# Mutations in a nanobody designed against FliS

A lone tryptophan sits among the leucines and glutamates of a mostly helical site on FliS, a flagellar export chaperone from Acidobacteriota. Here a nanobody (VHH) directed at that site was mutated step by step. Every structure and binding outcome below was predicted by computer, and none was measured.

Target sequence: MAYTNSYLEHEVLGATRVELVKILYRSAIEAIAHARRHLKNGEIRERSRQISKAWDILAELNRSLDHMQAGELARSLCELYVYLQNRLLEANAAQSDEPLAEAELLLNTLAEAWNQLPDIDCTY

Starting nanobody: QVQLQESGGGLVQAGSSLRLACAATGSTFGILNMGWYRQAPGKQRGMVAIIRANGETLYADSVKGRFTISRDNAKNTVYLQMNSLKPEDTATYYCHALAISVGRVYLGGEQYWGQGTQVTVSS

Computed backbone of the complex, before any changes:
């Protein structure tokens, strides 16, 4: 069942590009936080499901870079998203919290910066 | 642009201490996080410690209790106090900063890396 991204699909249809990125960040952070709780509770299948969800969201963030700006900024963000995807896989394979904590911290940092931005994707 | 300059590396015996410093210069207004990563020969670069502007810290499991990261926001400088050093701590230590750009339409964070400082711990 492709139910895992149903919420994001509905939100995407009605959102601006900046709002889309904010939604993706919020969803990835939430999935990572869930994965950390499942790891603590020994719930392996649920942890893996949430890690996969976060991984997919990072892939979507990477794809959205084409709509923002080309160049060095986009490359820096692409490198960060790929790095975090690898950390998520490492956390799942090693059943380790450290890579999840790192991913959550870095994404929260960026989300806070995004939330301070004015709406710049206006249609005029 | 942000430039990062590390200092304080060297060769020490196991059990010794070192203190690394990383000074950020340039357009430092937008720096959100600073931290340290390390890379041993033949290995991937790995997180050592991160500190946010608000003082929140995160450490790699392998260094918890031995390493302490601190930040002087007035100087845009972070320090890594490394105690009880082990041979497996041998690596090139890179300073890292995550920042936003000021004065442009900004849609994400930029990463900045220092040139690295060598830490070698002999047994």
């Amino acid at each position: 069942m492709a139910y895992t991204n149903s919420y994001l699909e509905h939100e995407v249809l009605g959102a601006t590009r900046v709002e889309l990125v904010k939604i993706l960040y919020r969803s990835a952070i939430e999935a990572i936080a869930h994965a950390r709780r499942h790891l603590k509770n020994g719930e392996i299948r649920e942890r893996s499901r949430q890690i996969s969800k976060a991984w997919d969201i990072l892939a979507e963030l990477n794809r959205s870079l084409d709509h923002m700006q080309a160049g060095e900024l986009a490359r820096s963000l692409c490198e960060l998203y790929v790095y975090l995807q690898n950390r998520l896989l490492e956390a799942n394979a090693a059943q380790s919290d450290e890579p999840l904590a790192e991913a959550e911290l870095l994404l929260n940092t960026l989300a806070e910066a995004w939330n301070q931005l004015p709406d710049i994707d206006c249609t005029y | 642009q942000v430039q990062l300059q590390e200092s304080g590396g060297g060769l020490v015996q196991a059990g010794s201490s070192l203190r690394l410093a990383c000074a950020a210069t340039g357009s430092t207004f937008g720096i959100l996080n600073m931290g340290w990563y390390r890379q041993a020969p033949g290995k991937q670069r790995g997180m050592v410690a991160i500190i946010r502007a608000n003082g929140e810290t995160l450490y790699a499991d392998s260094v918890k209790g031995r390493f302490t990261i601190s930040r002087d926001n007035a100087k845009n400088t972070v320090y890594l106090q490394m105690n009880s050093l082990k041979p497996e701590d041998t690596a090139t230590y890179y300073c890292h900063a995550l920042a936003i750009s000021v004065g442009r339409v900004y849609l994400g964070g930029e990463q900045y890396w220092g040139q690295g400082t060598q830490v070698t711990v002999s047994s």

Each step was made on, and compared with, the best design so far, called the working design. Mutations always refer to the nanobody, which is numbered sequentially rather than by an antibody scheme.

## Step 1: L58A

L58A made a far poorer predicted binder. Leu58 in CDR2 had rested against target Ala101, Glu102 and Leu105, whereas the variant could not be placed reliably. Alanine was probably too short to cover this patch.

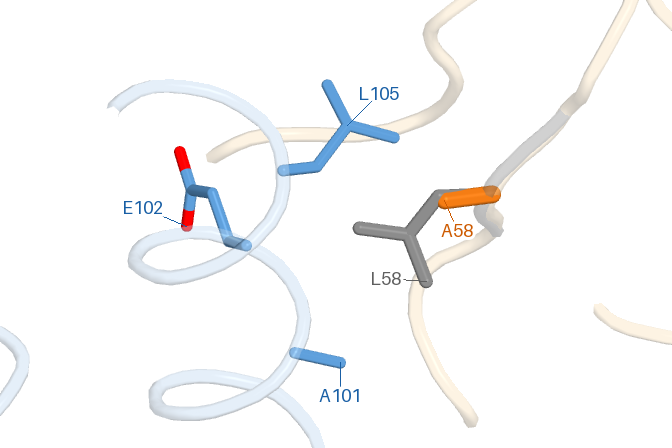
L58A laid onto the earlier pose near target Ala101, Glu102 and Leu105, with the old side chain gray, the new one orange and target residues blue. In every panel, a dashed line is a polar contact in that particular model; the text follows the consensus of the predictions, so the two can differ.

## Step 2: N33T and L58I

With N33T and L58I, predicted affinity fell sharply. No dependable pose emerged. Asn33 in CDR1 had touched and hydrogen-bonded to target Thr109, and Leu58 had covered the patch just described. Both replacements branch close to the backbone and may have fitted badly, but their effects could not be separated.

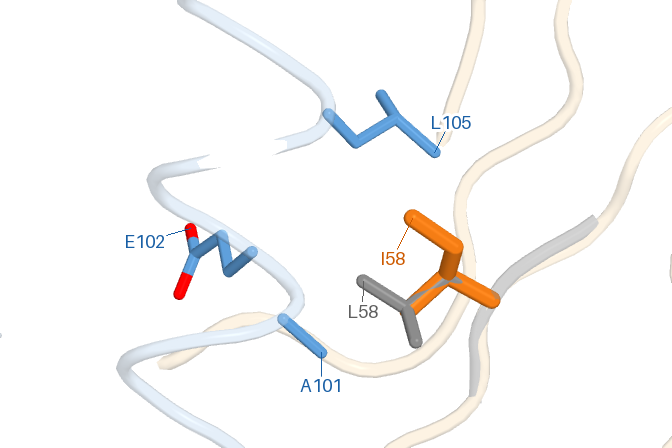
L58I laid onto the earlier pose beside target Ala101, Glu102 and Leu105.

## Step 3: I100L and G109S

The CDR3 pair I100L and G109S was expected to hurt binding. Ile100 had only grazed target Ala113, and Gly109 had brushed target Ser76, Leu77 and Leu110. The variant's placement was uncertain, and such faint original contacts did not explain the loss.

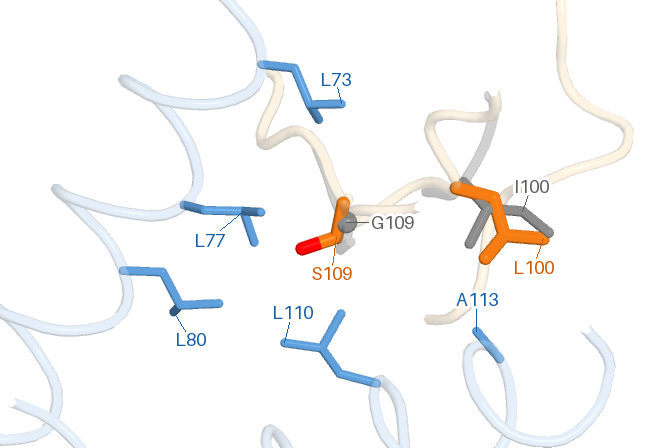
I100L and G109S laid onto the earlier pose, with target Leu73, Leu77, Leu80, Leu110 and Ala113.

## Step 4: L32W and R52E

Predicted affinity fell with L32W and R52E. Leu32 in CDR1 had leaned on target Thr109, while Arg52 in CDR2 had lain against target Leu105 and formed a salt bridge with Glu112. The variant had no trustworthy pose. Charge repulsion from Glu112 and crowding by tryptophan were both plausible causes.

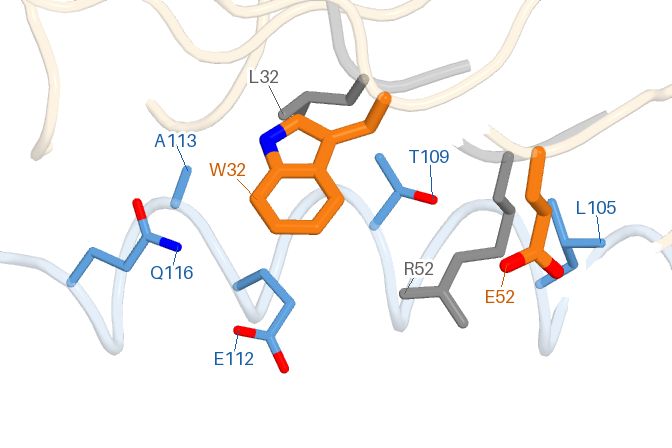
L32W and R52E near target Leu105, Thr109 and Glu112.

## Step 5: L32P

L32P gave a far better predicted binder. Proline met target Thr109 just as leucine had, so the contacts did not account for the gain. Its ring restricts the backbone and may have held CDR1 in a suitable shape. This variant became the working design.

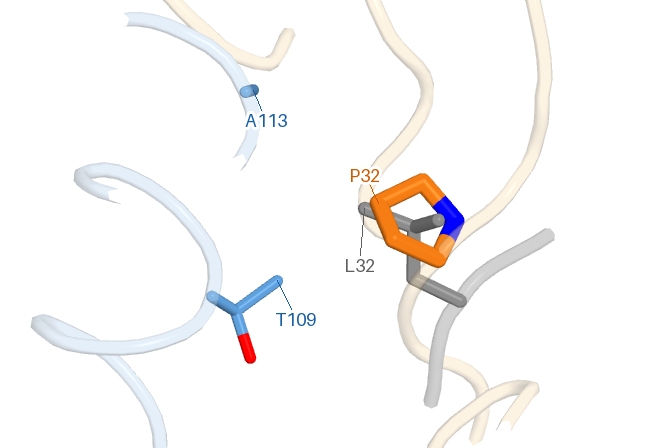
L32P beside target Thr109 and Ala113.

## Step 6: Q111N

Q111N lowered predicted affinity. Gln111 in CDR3 had made two hydrogen bonds with target Ser76 and nestled against Leu80. Asparagine kept only the bond to the Ser76 backbone, suggesting that glutamine's extra methylene supplied useful reach.

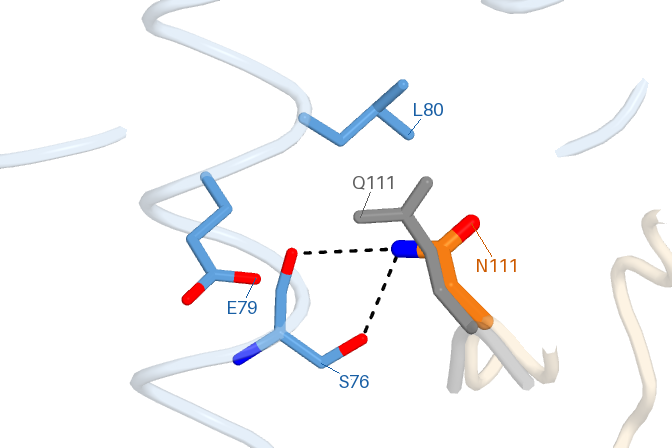
Q111N with target Ser76, Glu79 and Leu80.

## Step 7: G109I

Predicted affinity rose sharply with G109I. Glycine had only skimmed target Leu73, Leu77 and Leu110. Isoleucine settled against all three, and its backbone hydrogen-bonded to target Ser76, so it probably filled an underused hydrophobic pocket.

Elsewhere, nanobody Val102 gained contact with target Gln116, and Glu110 moved from target Leu73 to Glu72. Nanobody Leu98 left target Thr109, and the Gln111 backbone lost its bond to Ser76. G109I joined L32P in the working design.

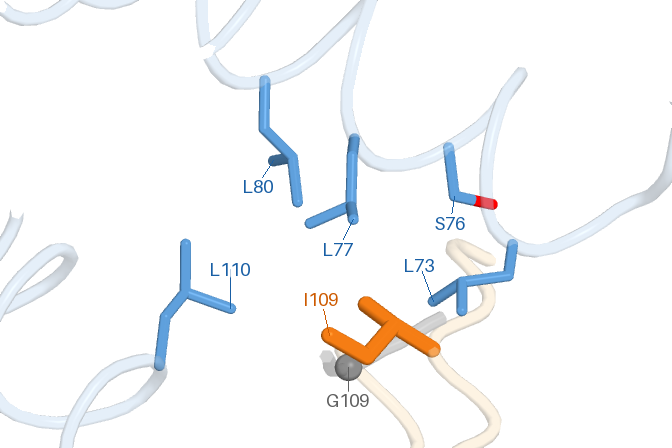
G109I among target Leu73, Ser76, Leu77, Leu80 and Leu110.

## Step 8: L107W

L107W produced a poorer predicted binder. Leu107 in CDR3 had sat against target Leu73, Trp114 and Leu117. Tryptophan kept these partners and added Leu77, but nanobody Ile109 lost that same leucine and Glu110 lost target Glu72. The larger ring may have competed with Ile109 for space.

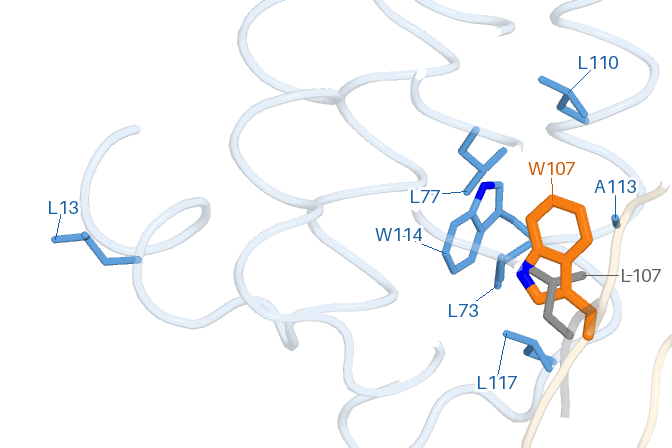
L107W near target Leu73, Leu77, Trp114 and Leu117.

## Step 9: I109S

I109S was expected to hurt binding. Serine retained the backbone bond to target Ser76 and the Leu77 contact, but gave up Leu73 and Leu110. Nanobody Leu107 traded target Leu73 and Leu117 for Ala113 and a backbone bond to Gln69, while Glu110 left target Glu72. Like glycine, serine seemed too small for the leucine pocket.

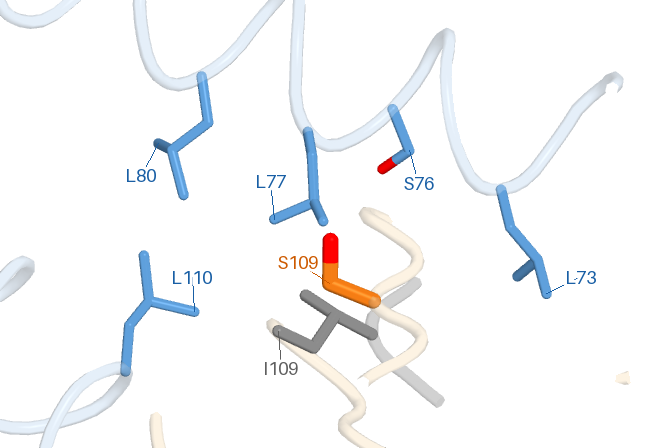
I109S with target Leu73, Ser76, Leu77, Leu80 and Leu110.

## Step 10: L58K

L58K caused a large fall in predicted affinity. Leucine had covered target Ala101, Glu102 and Leu105, but the lysine variant found no reliable position, despite the acidic target residues nearby. Together with L58A, this suggested a need for hydrophobic bulk that a positive charge could not replace.

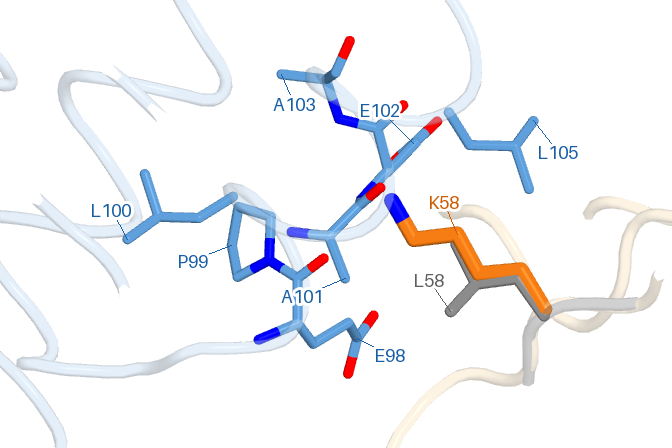
L58K laid onto the earlier pose near target Glu98, Ala101, Glu102 and Leu105.

## Step 11: R52S

The R52S variant was a poorer predicted binder. In the working design, Arg52 lay along target Leu105, hydrogen-bonded to Thr109 and paired with Glu112. Serine, apparently too short for these roles, kept only a faint touch on Leu105. Nanobody Leu58 also lost target Leu105, and Glu110 lost target Glu72.

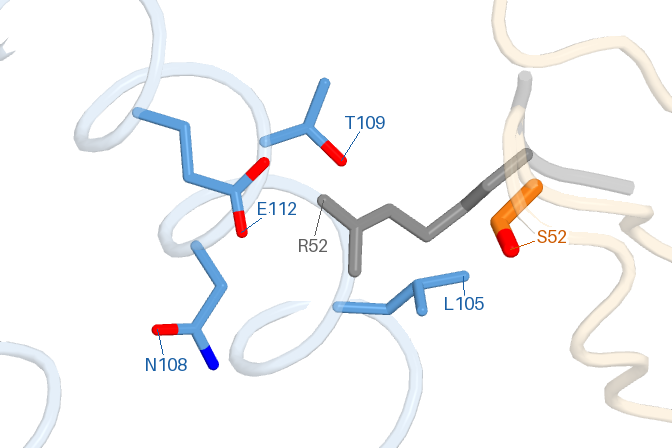
R52S near target Leu105, Asn108, Thr109 and Glu112.

## Step 12: V102A

Predicted affinity fell steeply with V102A. Val102 in CDR3 had contacted target Ala113, Gln116 and Leu117, whereas alanine made no lasting contact and the pose shifted. Nanobody Leu107 and Ile109 both left target Leu73, and Ile109 lost its bond to Ser76. New contacts with target Thr109, Ala113 and Leu73 did not compensate. Valine probably anchored this part of the loop.

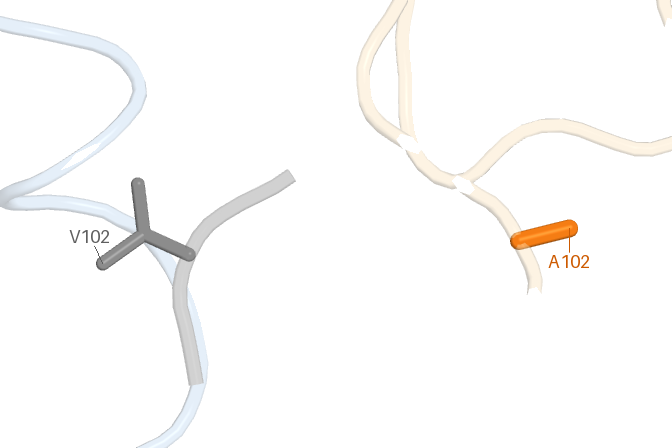
V102A with the old binder laid onto the new pose, where no target residue is close enough to be drawn.

## Step 13: L107Y

L107Y was expected to hurt binding considerably. Tyrosine kept target Trp114 but exchanged Leu73 and Leu117 for Leu65 and Leu77, and the pose moved. Nanobody Val102 lost target Ala113 and Leu117, and Ile109 lost its bond to Ser76. As with tryptophan, an aromatic ring appeared to disturb neighboring contacts.

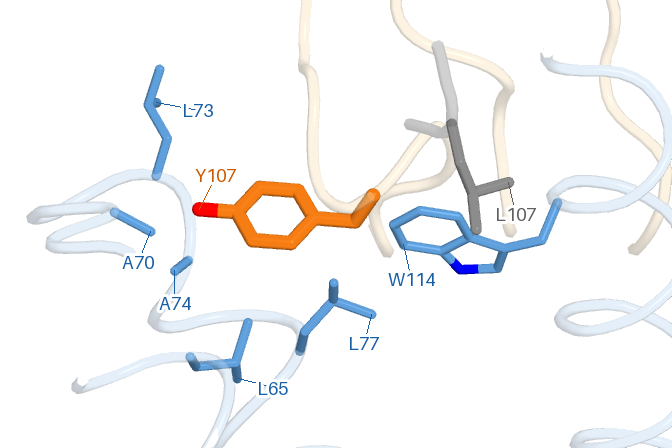
L107Y with the old binder laid onto the new pose, near target Leu65, Leu73, Leu77 and Trp114.

## Step 14: R52K and L107V

Together, R52K and L107V made a far poorer predicted binder. Lysine preserved the contact with target Leu105 and the Glu112 salt bridge, but not the Thr109 hydrogen bond. Valine reached target Trp114 and Leu117 but not Leu73, and nanobody Glu110 left target Glu72. Either shorter side chain, or both, could have been responsible.

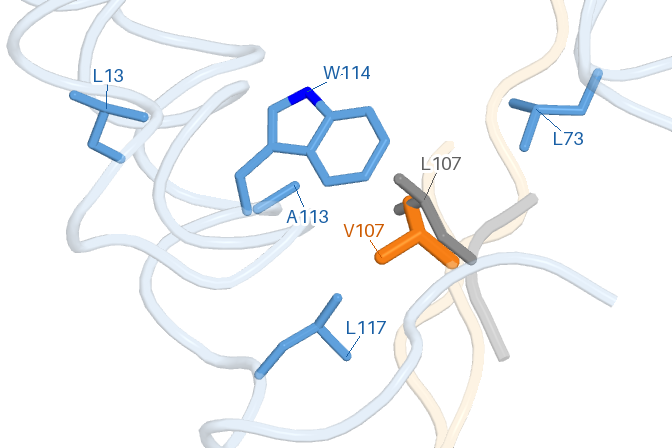
L107V near target Leu73, Trp114 and Leu117.

## Step 15: R104L

R104L left predicted affinity essentially unchanged. Arg104 in CDR3 had grazed target Pro118 and Cys122, and leucine sat more fully against Pro118. Meanwhile, nanobody Leu58 lost target Leu105 and Glu110 lost target Glu72. The position seemed peripheral, and the working design kept arginine.

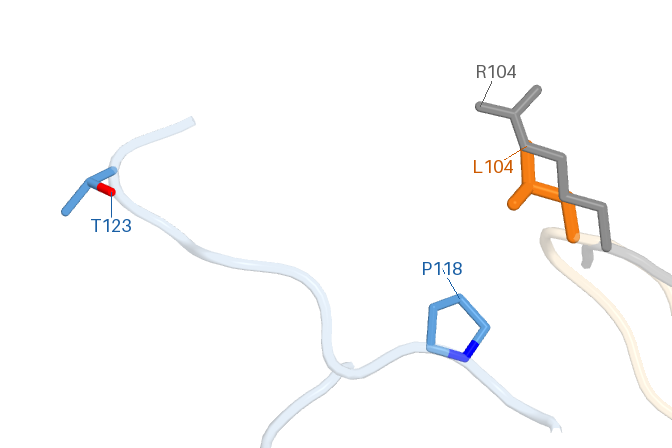
R104L beside target Pro118 and Thr123.

## Step 16: N33L and G108N

N33L with G108N raised predicted affinity. Asn33 had by then only brushed target Thr109, whereas leucine rested against target Leu105. In CDR3, Gly108 had no stable partner, and asparagine lightly touched target Glu72 and Leu73. Nanobody Leu58 lost target Leu105, and Ile109 lost target Leu77. The new leucine pairing may have helped, but neither mutation was tested alone. Both were carried forward.

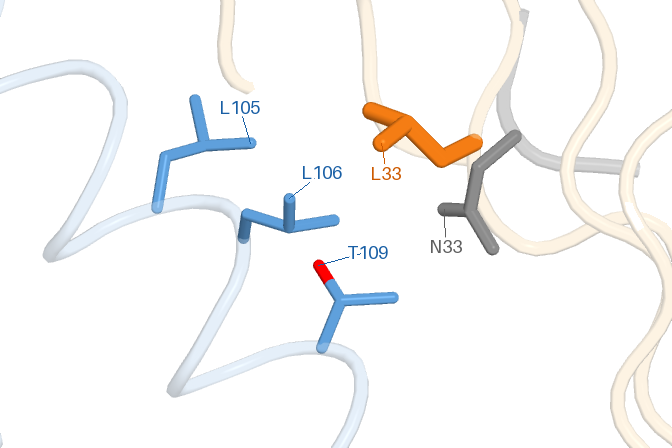
N33L near target Leu105, Leu106 and Thr109.

## The final design

The best design overall carried L32P, N33L, G108N and G109I. It was a far better predicted binder than the starting nanobody, and its interface was modelled with confidence.

Final nanobody: QVQLQESGGGLVQAGSSLRLACAATGSTFGIPLMGWYRQAPGKQRGMVAIIRANGETLYADSVKGRFTISRDNAKNTVYLQMNSLKPEDTATYYCHALAISVGRVYLNIEQYWGQGTQVTVSS

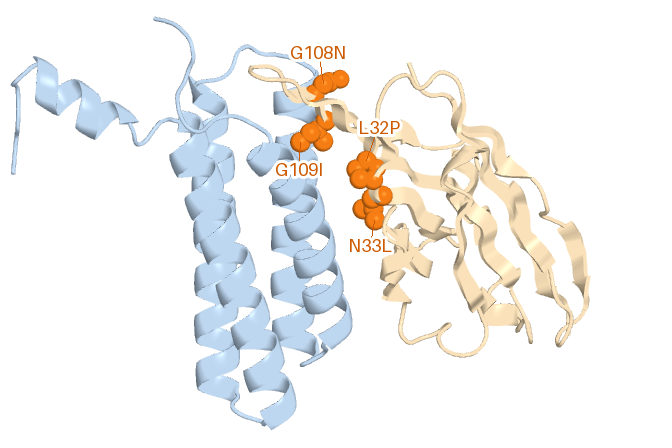
The final complex, with the target pale blue, the nanobody pale orange and side chains that differ from the start as orange spheres.

## What this target wants from a binder

The predictions favored well-fitted aliphatic side chains in CDR3. Nanobody Ile109 met target Leu73 and Leu110 while its backbone bonded to Ser76, Leu107 lay against target Trp114 and Leu117, and Val102 covered target Ala113, Gln116 and Leu117. Glutamine suited position 111, finally reaching target Glu79 and Leu80.

They also favored leucine at nanobody position 58, over target Ala101 and Glu102, and proline at 32, beside target Thr109. Arginine at 52 combined contact with target Leu105, a hydrogen bond to Thr109 and a salt bridge to Glu112. Leu33 and Asn108 were supported only as a pair, and position 104 tolerated arginine or leucine.

The changes to avoid, according to the predictions, were smaller side chains at nanobody positions 52, 58, 102, 109 and 111, lysine at 58, and tryptophan or tyrosine at 107, where aromatic rings gained contacts at their neighbors' expense.